# Ranking antibody variants against a type I restriction modification protein

The target is a type I restriction modification DNA specificity domain-containing protein from Bacteroidota.

Target sequence, possibly a single domain: MKIKTHQINKEYTGEYFFILSKGNNAGKPLAQPCANCFVLLADDARQKEDLFWLCFGLWQGGFFLPFLCGSVIPFIHLGDLRKIISQAGEKVAQKPEPFAQAVQLLNRLSAHQENIKAQLKLIQEAKRALMHKLLK

Starting antibody Fv, numbered sequentially along each chain: VH: EVQLVESGGGLVQPGGSLRLSCAASGFSFFMYNMNWVRQAPGKGLEWVGQIKSIPDSYTTHYAESVKGRFTISRDDSKNSLYLQMNSLKTEDTAVYYCARLETTGSPSDYWGQGTTVTVSS VL: DIVMTQTPLSLSVTPGQPASISCKSSQSLVNSQGINLLNWVLQKPGQSPQRLIYEASKRSSGVPDRFSGSGSGTDFTLKISRVEAEDVGVYYCMQSLEGYTFGQGTKLEIK

Backbone model:
Amino acid sequence: MKIKTHQINKEYTGEYFFILSKGNNAGKPLAQPCANCFVLLADDARQKEDLFWLCFGLWQGGFFLPFLCGSVIPFIHLGDLRKIISQAGEKVAQKPEPFAQAVQLLNRLSAHQENIKAQLKLIQEAKRALMHKLLK
Amino acid sequence: EVQLVESGGGLVQPGGSLRLSCAASGFSFFMYNMNWVRQAPGKGLEWVGQIKSIPDSYTTHYAESVKGRFTISRDDSKNSLYLQMNSLKTEDTAVYYCARLETTGSPSDYWGQGTTVTVSS
Amino acid sequence: DIVMTQTPLSLSVTPGQPASISCKSSQSLVNSQGINLLNWVLQKPGQSPQRLIYEASKRSSGVPDRFSGSGSGTDFTLKISRVEAEDVGVYYCMQSLEGYTFGQGTKLEIK
Repeated sequence: MKIKTHQINKEYTGEYFFILSKGNNAGKPLAQPCANCFVLLADDARQKEDLFWLCFGLWQGGFFLPFLCGSVIPFIHLGDLRKIISQAGEKVAQKPEPFAQAVQLLNRLSAHQENIKAQLKLIQEAKRALMHKLLK
Repeated sequence: EVQLVESGGGLVQPGGSLRLSCAASGFSFFMYNMNWVRQAPGKGLEWVGQIKSIPDSYTTHYAESVKGRFTISRDDSKNSLYLQMNSLKTEDTAVYYCARLETTGSPSDYWGQGTTVTVSS
Repeated sequence: DIVMTQTPLSLSVTPGQPASISCKSSQSLVNSQGINLLNWVLQKPGQSPQRLIYEASKRSSGVPDRFSGSGSGTDFTLKISRVEAEDVGVYYCMQSLEGYTFGQGTKLEIK
């Protein structure tokens, strides 16, 4: 695999995805390019999917956060991003079955997280509605 | 080969409910935002809504005409997109398409063949 | 809500002649990155829709170069340099800035 800075309007062939380079969400994997992203060029479709999930897991797990630079708008250096993904990639390559199980669990946990967010929103609206009714 | 196959259409009475499914294959479904688009008989295309992919927390957006009545969901483990339609109206009679329709940085789009929903007394 | 208006709504063209379809939006379709989020979609008789143009002027994969899109902000044009029999169908402009919204469609027929 190769990771490069994306140039606006650059088009790629083969298997690839993008990784956000700026903001508090730097490291977030993306299907579409943006002005502030890297491109990851995968060797095949299987590697693309595995690396997309790995990058998603690293981002959700906060593994990029200690490497964010800048005081106003955070960003991650390409070199740091490459090291984090490569080191994690080597570890999961030694554990293919545990990684596959982790991907399934990440999918399920993300779905549960959205259910919990929906419930939290309903609770917040209930508290707000109670006070609006009381103070009318 | 990329394929999108809708199912679950049928005849339903006004006020009823129906759930549509879209089975995806031939691409990494979990990476992409997905859309529902409908077309009433003899009419033009109307966007119904979109569900974002997992990095954008599966957030949903709806056309005003269906907001509050329709719910889009997805199951990435089954490569499936869903449309739950409640409180159906005769105006909801249409062919419903599922589509991968990214409008920036994506030179390809994909559409299913559609499934027909008829809302009639 | 963004309103999309197409003209003409119907077009009859002799094979080999050019065709032009106009689309106007109720507000600018330029996003924060300066990209015009205007698309053109074709539905041939008995077929599912297919996109021809995205980002106002970029051709989708497999779309012949006789199709071109132009315009910015609120005014957009789709041009077919030489209409062929296979171009028969309904053409829609579609904004993708805030949700998606289609125009009414332009039916293209061959004389």

The structures here are computed, so every binding effect is a prediction rather than a measurement.

## Step 1

Would you keep the heavy I54->D + light Y54->P variant or drop it?

Result: Drop it; predicted binding suffers greatly. Heavy I54 in CDR-H2 rests against target W53, F56 and S110, while light Y54 in the framework grazes target E11. The variant cannot be reliably placed on the target. A charge beside aromatic rings or a proline distorting the framework could each be responsible.

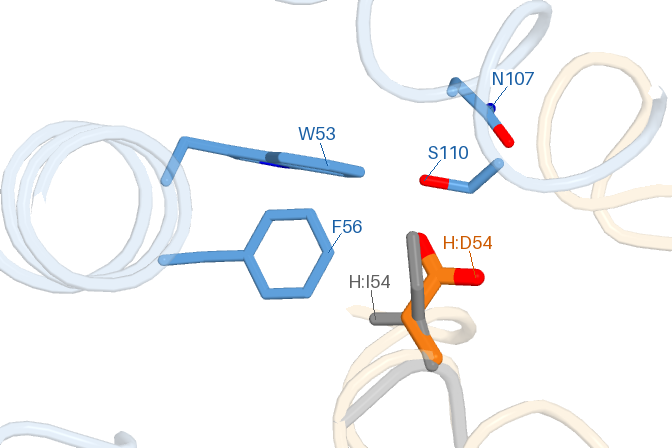
Heavy I54->D, overlaid on the earlier pose near target W53, F56 and S110, with the old side chain gray, the new one orange and target residues blue. In every panel, a dashed line is a polar contact in that particular model; a bond that most other predictions lack is treated as absent in the text.

## Step 2

Can heavy Y58->W be regarded as beneficial for engaging the target?

Result: Yes, it is predicted to be beneficial, and it carries forward. The CDR-H2 tyrosine only skims target N107, S110 and E114, whereas tryptophan settles against target A111. Its larger ring system probably covers this helical surface better.

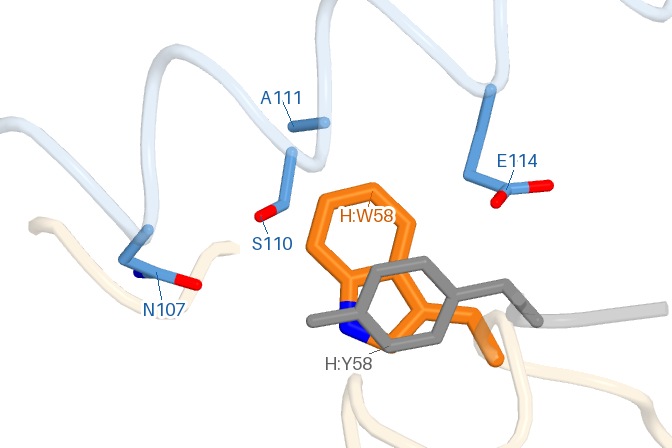
Heavy Y58->W beside target N107, S110, A111 and E114.

## Step 3

Is the heavy E102->I variant a stronger binder than the best design so far, or a weaker one?

Result: A stronger binder in the model, so the change stays. Glutamate in CDR-H3 just brushes target A31; isoleucine lies against target Q32, perhaps helped by having no charge to strip of water. The pose also shifts: heavy T103 gains hydrogen bonds to target Q32, heavy S28 bonds to target K48, and light Q33 leaves target C34. The benefit may therefore be partly indirect.

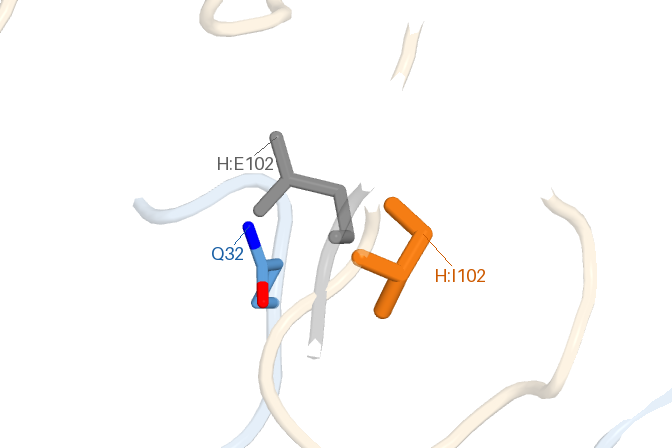
Heavy E102->I beside target Q32, with the old binder overlaid on the new pose.

## Step 4

True or false: the heavy Y32->R + heavy I54->N variant binds less tightly than the best design so far.

Result: True, it is predicted to bind far less tightly. Heavy Y32 in CDR-H1 sits against target A31, and heavy I54 against target W53, F56 and S110. With both replaced, no dependable pose emerges. Losing nonpolar contact is a plausible cause, but this step cannot separate the changes.

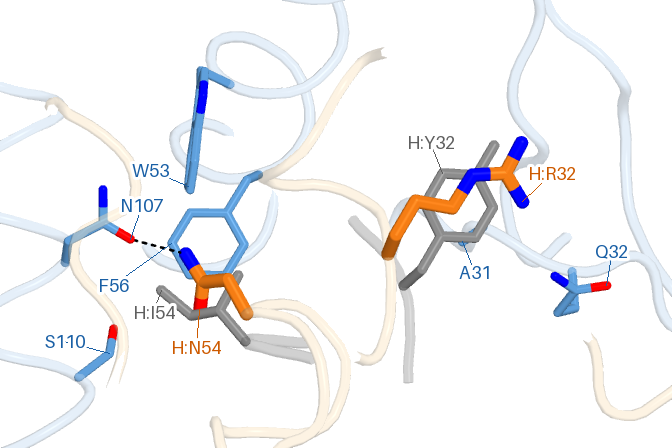
Heavy Y32->R + heavy I54->N with target A31, Q32, W53 and F56.

## Step 5

Does heavy W58->Y make this binder stickier to the target?

Result: No, it is predicted to be much less sticky. Tryptophan now spans target N107, S110 and A111, while the restored tyrosine hardly reaches N107. This supports the idea that the helix favors a broader ring.

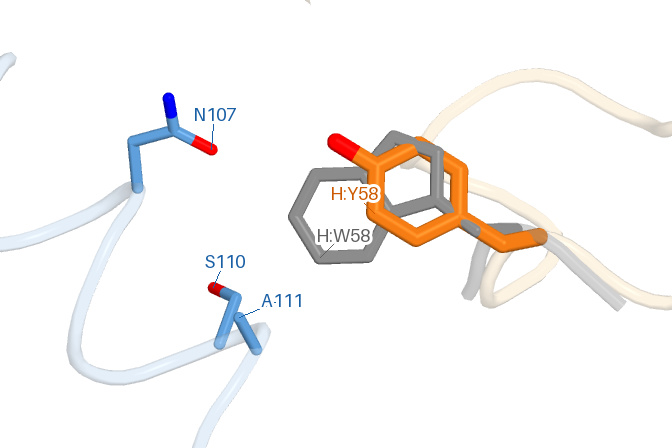
Heavy W58->Y beside target N107, S110 and A111.

## Step 6

Would you keep the heavy F30->Q variant or drop it?

Result: Drop it; modeled binding falls sharply. Phenylalanine in CDR-H1 nestles among target E49, F52 and W53. Glutamine keeps W53 and hydrogen-bonds to E49, but loses F52. Heavy S28 also loses contacts with target K48 and E49, while light Q33 gains some with target C34 and A35. The new interactions apparently cannot replace the aromatic packing.

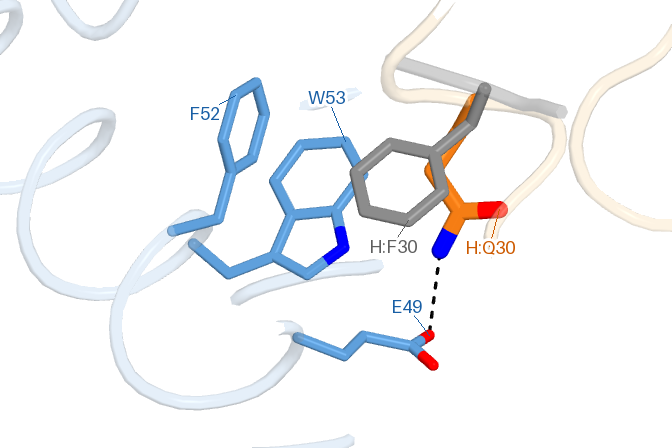
Heavy F30->Q among target E49, F52 and W53.

## Step 7

Can heavy T104->I + light Q33->D be regarded as beneficial?

Result: Yes, the pair improves predicted binding, and both carry forward. In CDR-H3, isoleucine turns threonine's glancing contact with target Q32 and P33 into close packing, as suits a larger nonpolar side chain. In CDR-L1, aspartate keeps glutamine's contact with target A35, hydrogen-bonds to its backbone and also reaches target C34. Hydrogen bonds from heavy S28 to target K48 and heavy T103 to target Q32 disappear. Neither change can be credited alone.

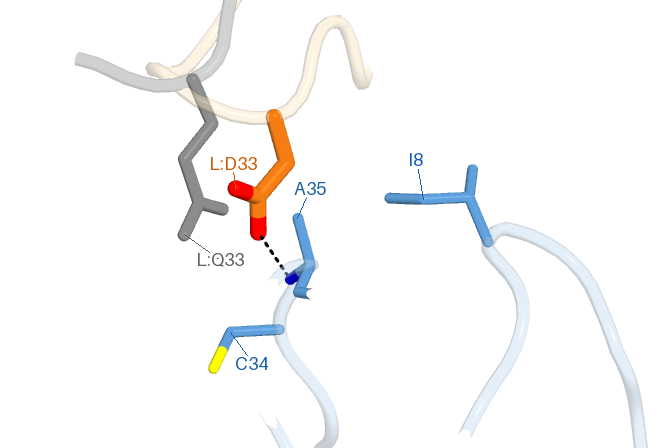
Light Q33->D near target I8, C34 and A35.

## Step 8

Which better describes the heavy W58->Y + heavy I104->Q variant: stronger than the best design so far, or weaker?

Result: Far weaker, by prediction. Tyrosine exchanges tryptophan's packing against target S110 and A111 for a faint touch on N107. Glutamine exchanges isoleucine's packing against target Q32 and P33 for a backbone hydrogen bond to Q32. Given step 5, the tyrosine alone might explain the loss.

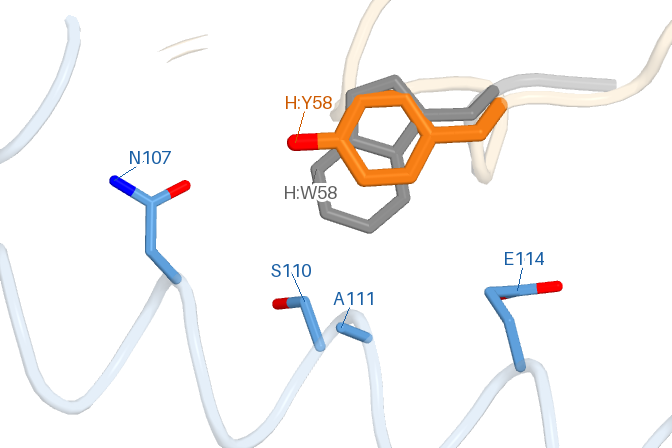
Heavy W58->Y beside target N107, S110, A111 and E114.

## Step 9

True or false: the heavy P55->M variant binds less tightly than the best design so far.

Result: True, its computed binding is much weaker. Proline in CDR-H2 leans on target K28 and F52. Methionine keeps F52, adds target P29 and makes a backbone hydrogen bond to K28, so the contacts do not explain the loss. Proline's rigid ring may hold the loop in shape.

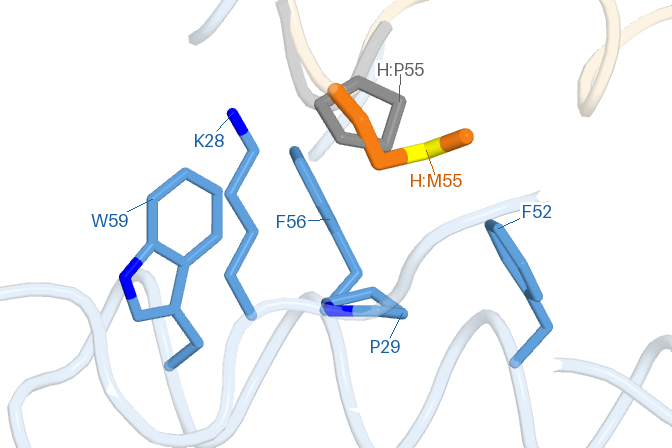
Heavy P55->M near target K28, P29 and F52.

## Step 10

Does heavy I54->Q + heavy P55->M make this binder stickier?

Result: No, it is far less sticky in the model. Glutamine retains isoleucine's partners, adds target N107 and hydrogen-bonds to target S110. Methionine repeats its step 9 contacts and adds target F56, while heavy I102 leaves target Q32. Extra contacts need not help. Because the methionine is already costly alone, glutamine's own effect is unclear.

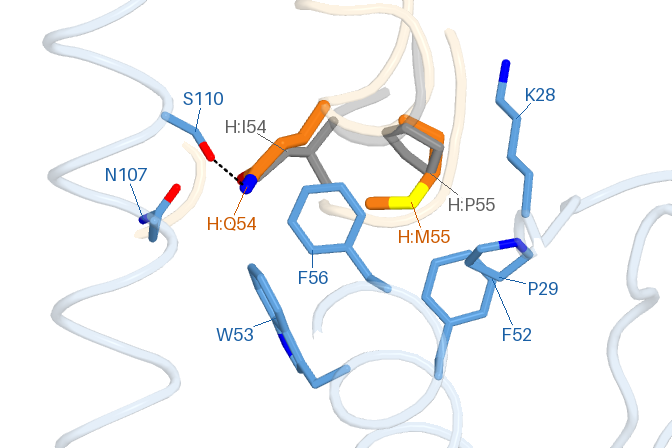
Heavy I54->Q + heavy P55->M with target K28, F52, W53, F56 and S110.

## Step 11

Would you keep the heavy F30->R + heavy S57->T variant or drop it?

Result: Drop it; binding is expected to suffer badly. Of phenylalanine's partners, target E49, F52 and W53, arginine retains only W53. In CDR-H2, threonine still touches target E114 but lacks serine's hydrogen bond to it. Either loss could matter, despite a new hydrogen bond between heavy Y32 and target K48.

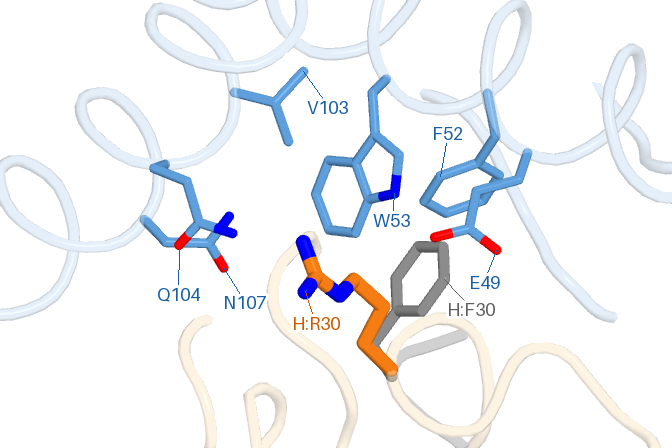
Heavy F30->R near target E49, F52 and W53.

## Step 12

Can heavy M31->Q be regarded as beneficial for engaging the target?

Result: No, it is predicted to be highly detrimental. Methionine in CDR-H1 fits against target F17, K48 and F52. Glutamine loses F17, and its polar amide probably suits these rings poorly. Elsewhere, CDR-H3 trades packing against target Q32 for hydrogen bonds, and heavy Y32 leaves target A31.

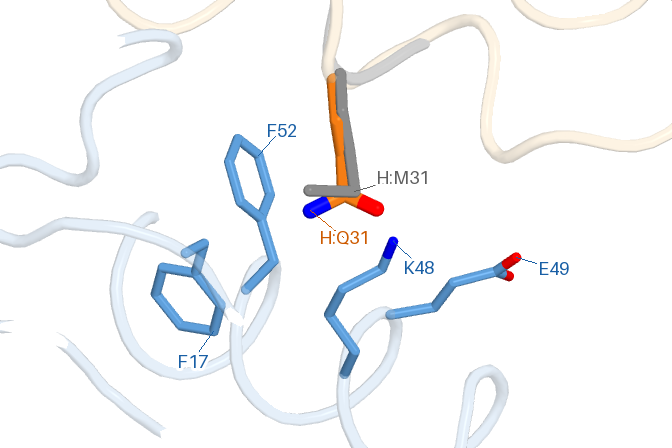
Heavy M31->Q among target F17, K48, E49 and F52.

## Step 13

Is the heavy Y32->R variant a stronger binder than the best design so far, or a weaker one?

Result: A weaker one, as modeled. Tyrosine's contact with target A31 gives way to a positive charge near target K48, which likely repels it. Heavy I102 and I104 also slip off target Q32, although heavy W58 reaches target E114 and light I35 reaches target I8. The larger loss in step 4 suggests that heavy I54->N added harm there, though the parent designs differ.

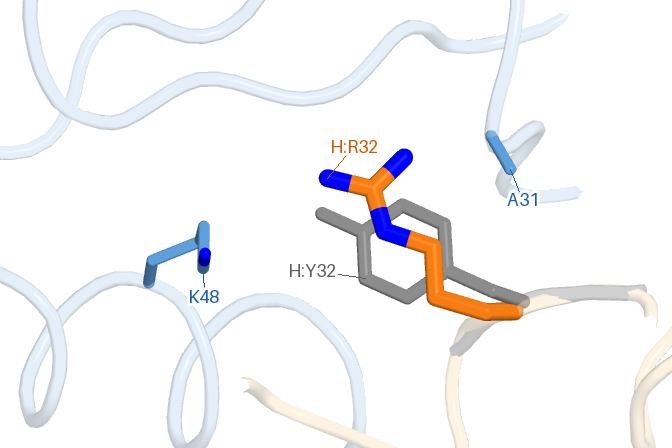
Heavy Y32->R near target A31 and K48.

## Step 14

True or false: the light E55->D variant binds less tightly than the best design so far.

Result: True, it is predicted to bind less tightly. Glutamate in CDR-L2 only grazes target N9, and the shorter aspartate makes no lasting contact. The cost may be indirect: heavy I104 loses target Q32 and P33, and light D33 loses target C34. New contacts from heavy T103 to target Q32 and heavy S106 to target E11 apparently fail to compensate.

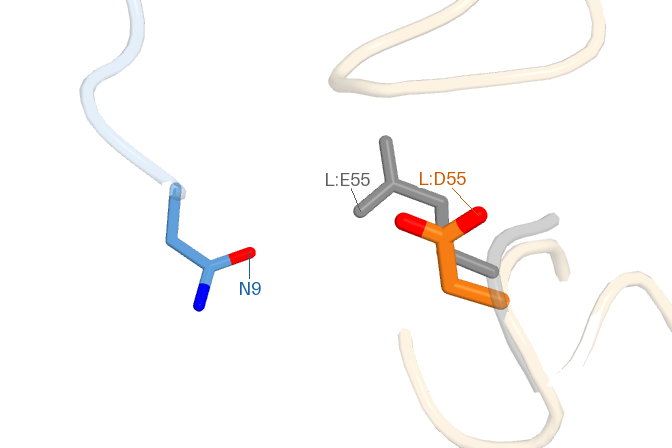
Light E55->D near target N9.

## Step 15

Does heavy S57->D + heavy W58->Y make this binder stickier?

Result: No, it is expected to be much less sticky. Aspartate forms a salt bridge with target K117, but replaces serine's hydrogen bond to target E114 with a likely repulsion. Tyrosine hydrogen-bonds to target N107 and meets S110 and E114, yet loses A111. Light D33 also leaves target C34. Since the tyrosine is costly alone, aspartate's share is uncertain.

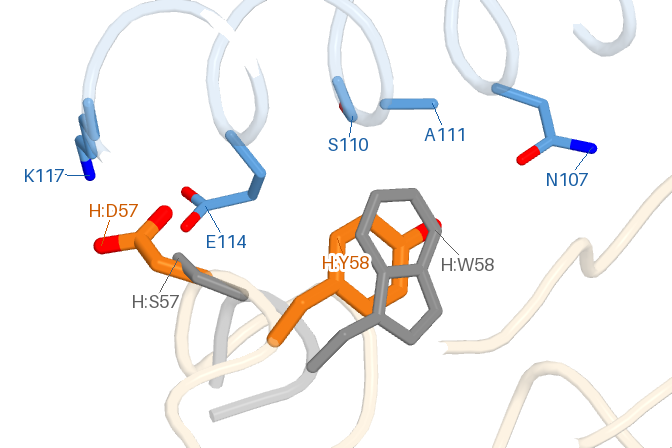
Heavy S57->D + heavy W58->Y with target N107, S110, A111, E114 and K117.

## Which design ranks highest?

The step 7 design does, combining heavy Y58->W + heavy E102->I + heavy T104->I + light Q33->D. It is predicted to bind far better than the start, with a confidently modeled interface.

Final sequence: VH: EVQLVESGGGLVQPGGSLRLSCAASGFSFFMYNMNWVRQAPGKGLEWVGQIKSIPDSWTTHYAESVKGRFTISRDDSKNSLYLQMNSLKTEDTAVYYCARLITIGSPSDYWGQGTTVTVSS VL: DIVMTQTPLSLSVTPGQPASISCKSSQSLVNSDGINLLNWVLQKPGQSPQRLIYEASKRSSGVPDRFSGSGSGTDFTLKISRVEAEDVGVYYCMQSLEGYTFGQGTKLEIK

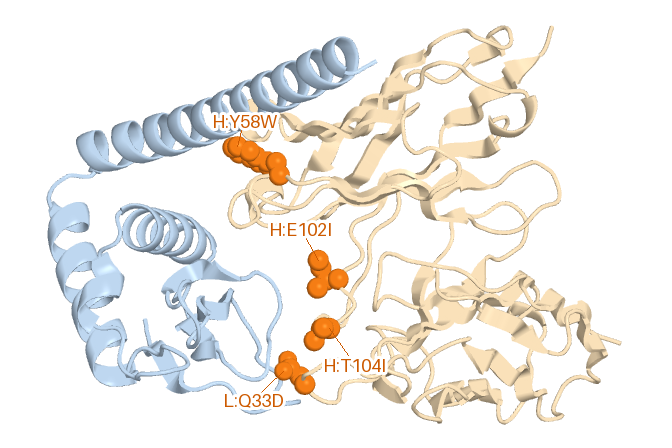
The final complex, with the target pale blue, the binder pale orange and side chains that differ from the start as orange spheres.

## What does this target want from a binder?

The predictions favor nonpolar side chains over the target's aromatic patch of F17, F52, W53 and F56: an aromatic ring at heavy F30, methionine at heavy M31, a branched chain at heavy I54 and a rigid proline at heavy P55. They favor the broad ring of heavy W58 against target S110 and A111. Along the target loop from A31 to A35, they favor close packing by heavy Y32 and I102, plus heavy I104 and light D33 as a pair.

Polar contacts complete the modeled interface, although none is tested alone: heavy S28, D56 and S57 meet target E49, K28 and E114 respectively, light Y54 meets target E11, and light K58 meets target N9 and E11.

The predictions argue against polar or charged replacements on the aromatic patch, methionine at heavy 55, tyrosine at heavy 58, a positive charge near target K48 and shortening light E55. Variants that give up packing for new hydrogen bonds repeatedly rank lower.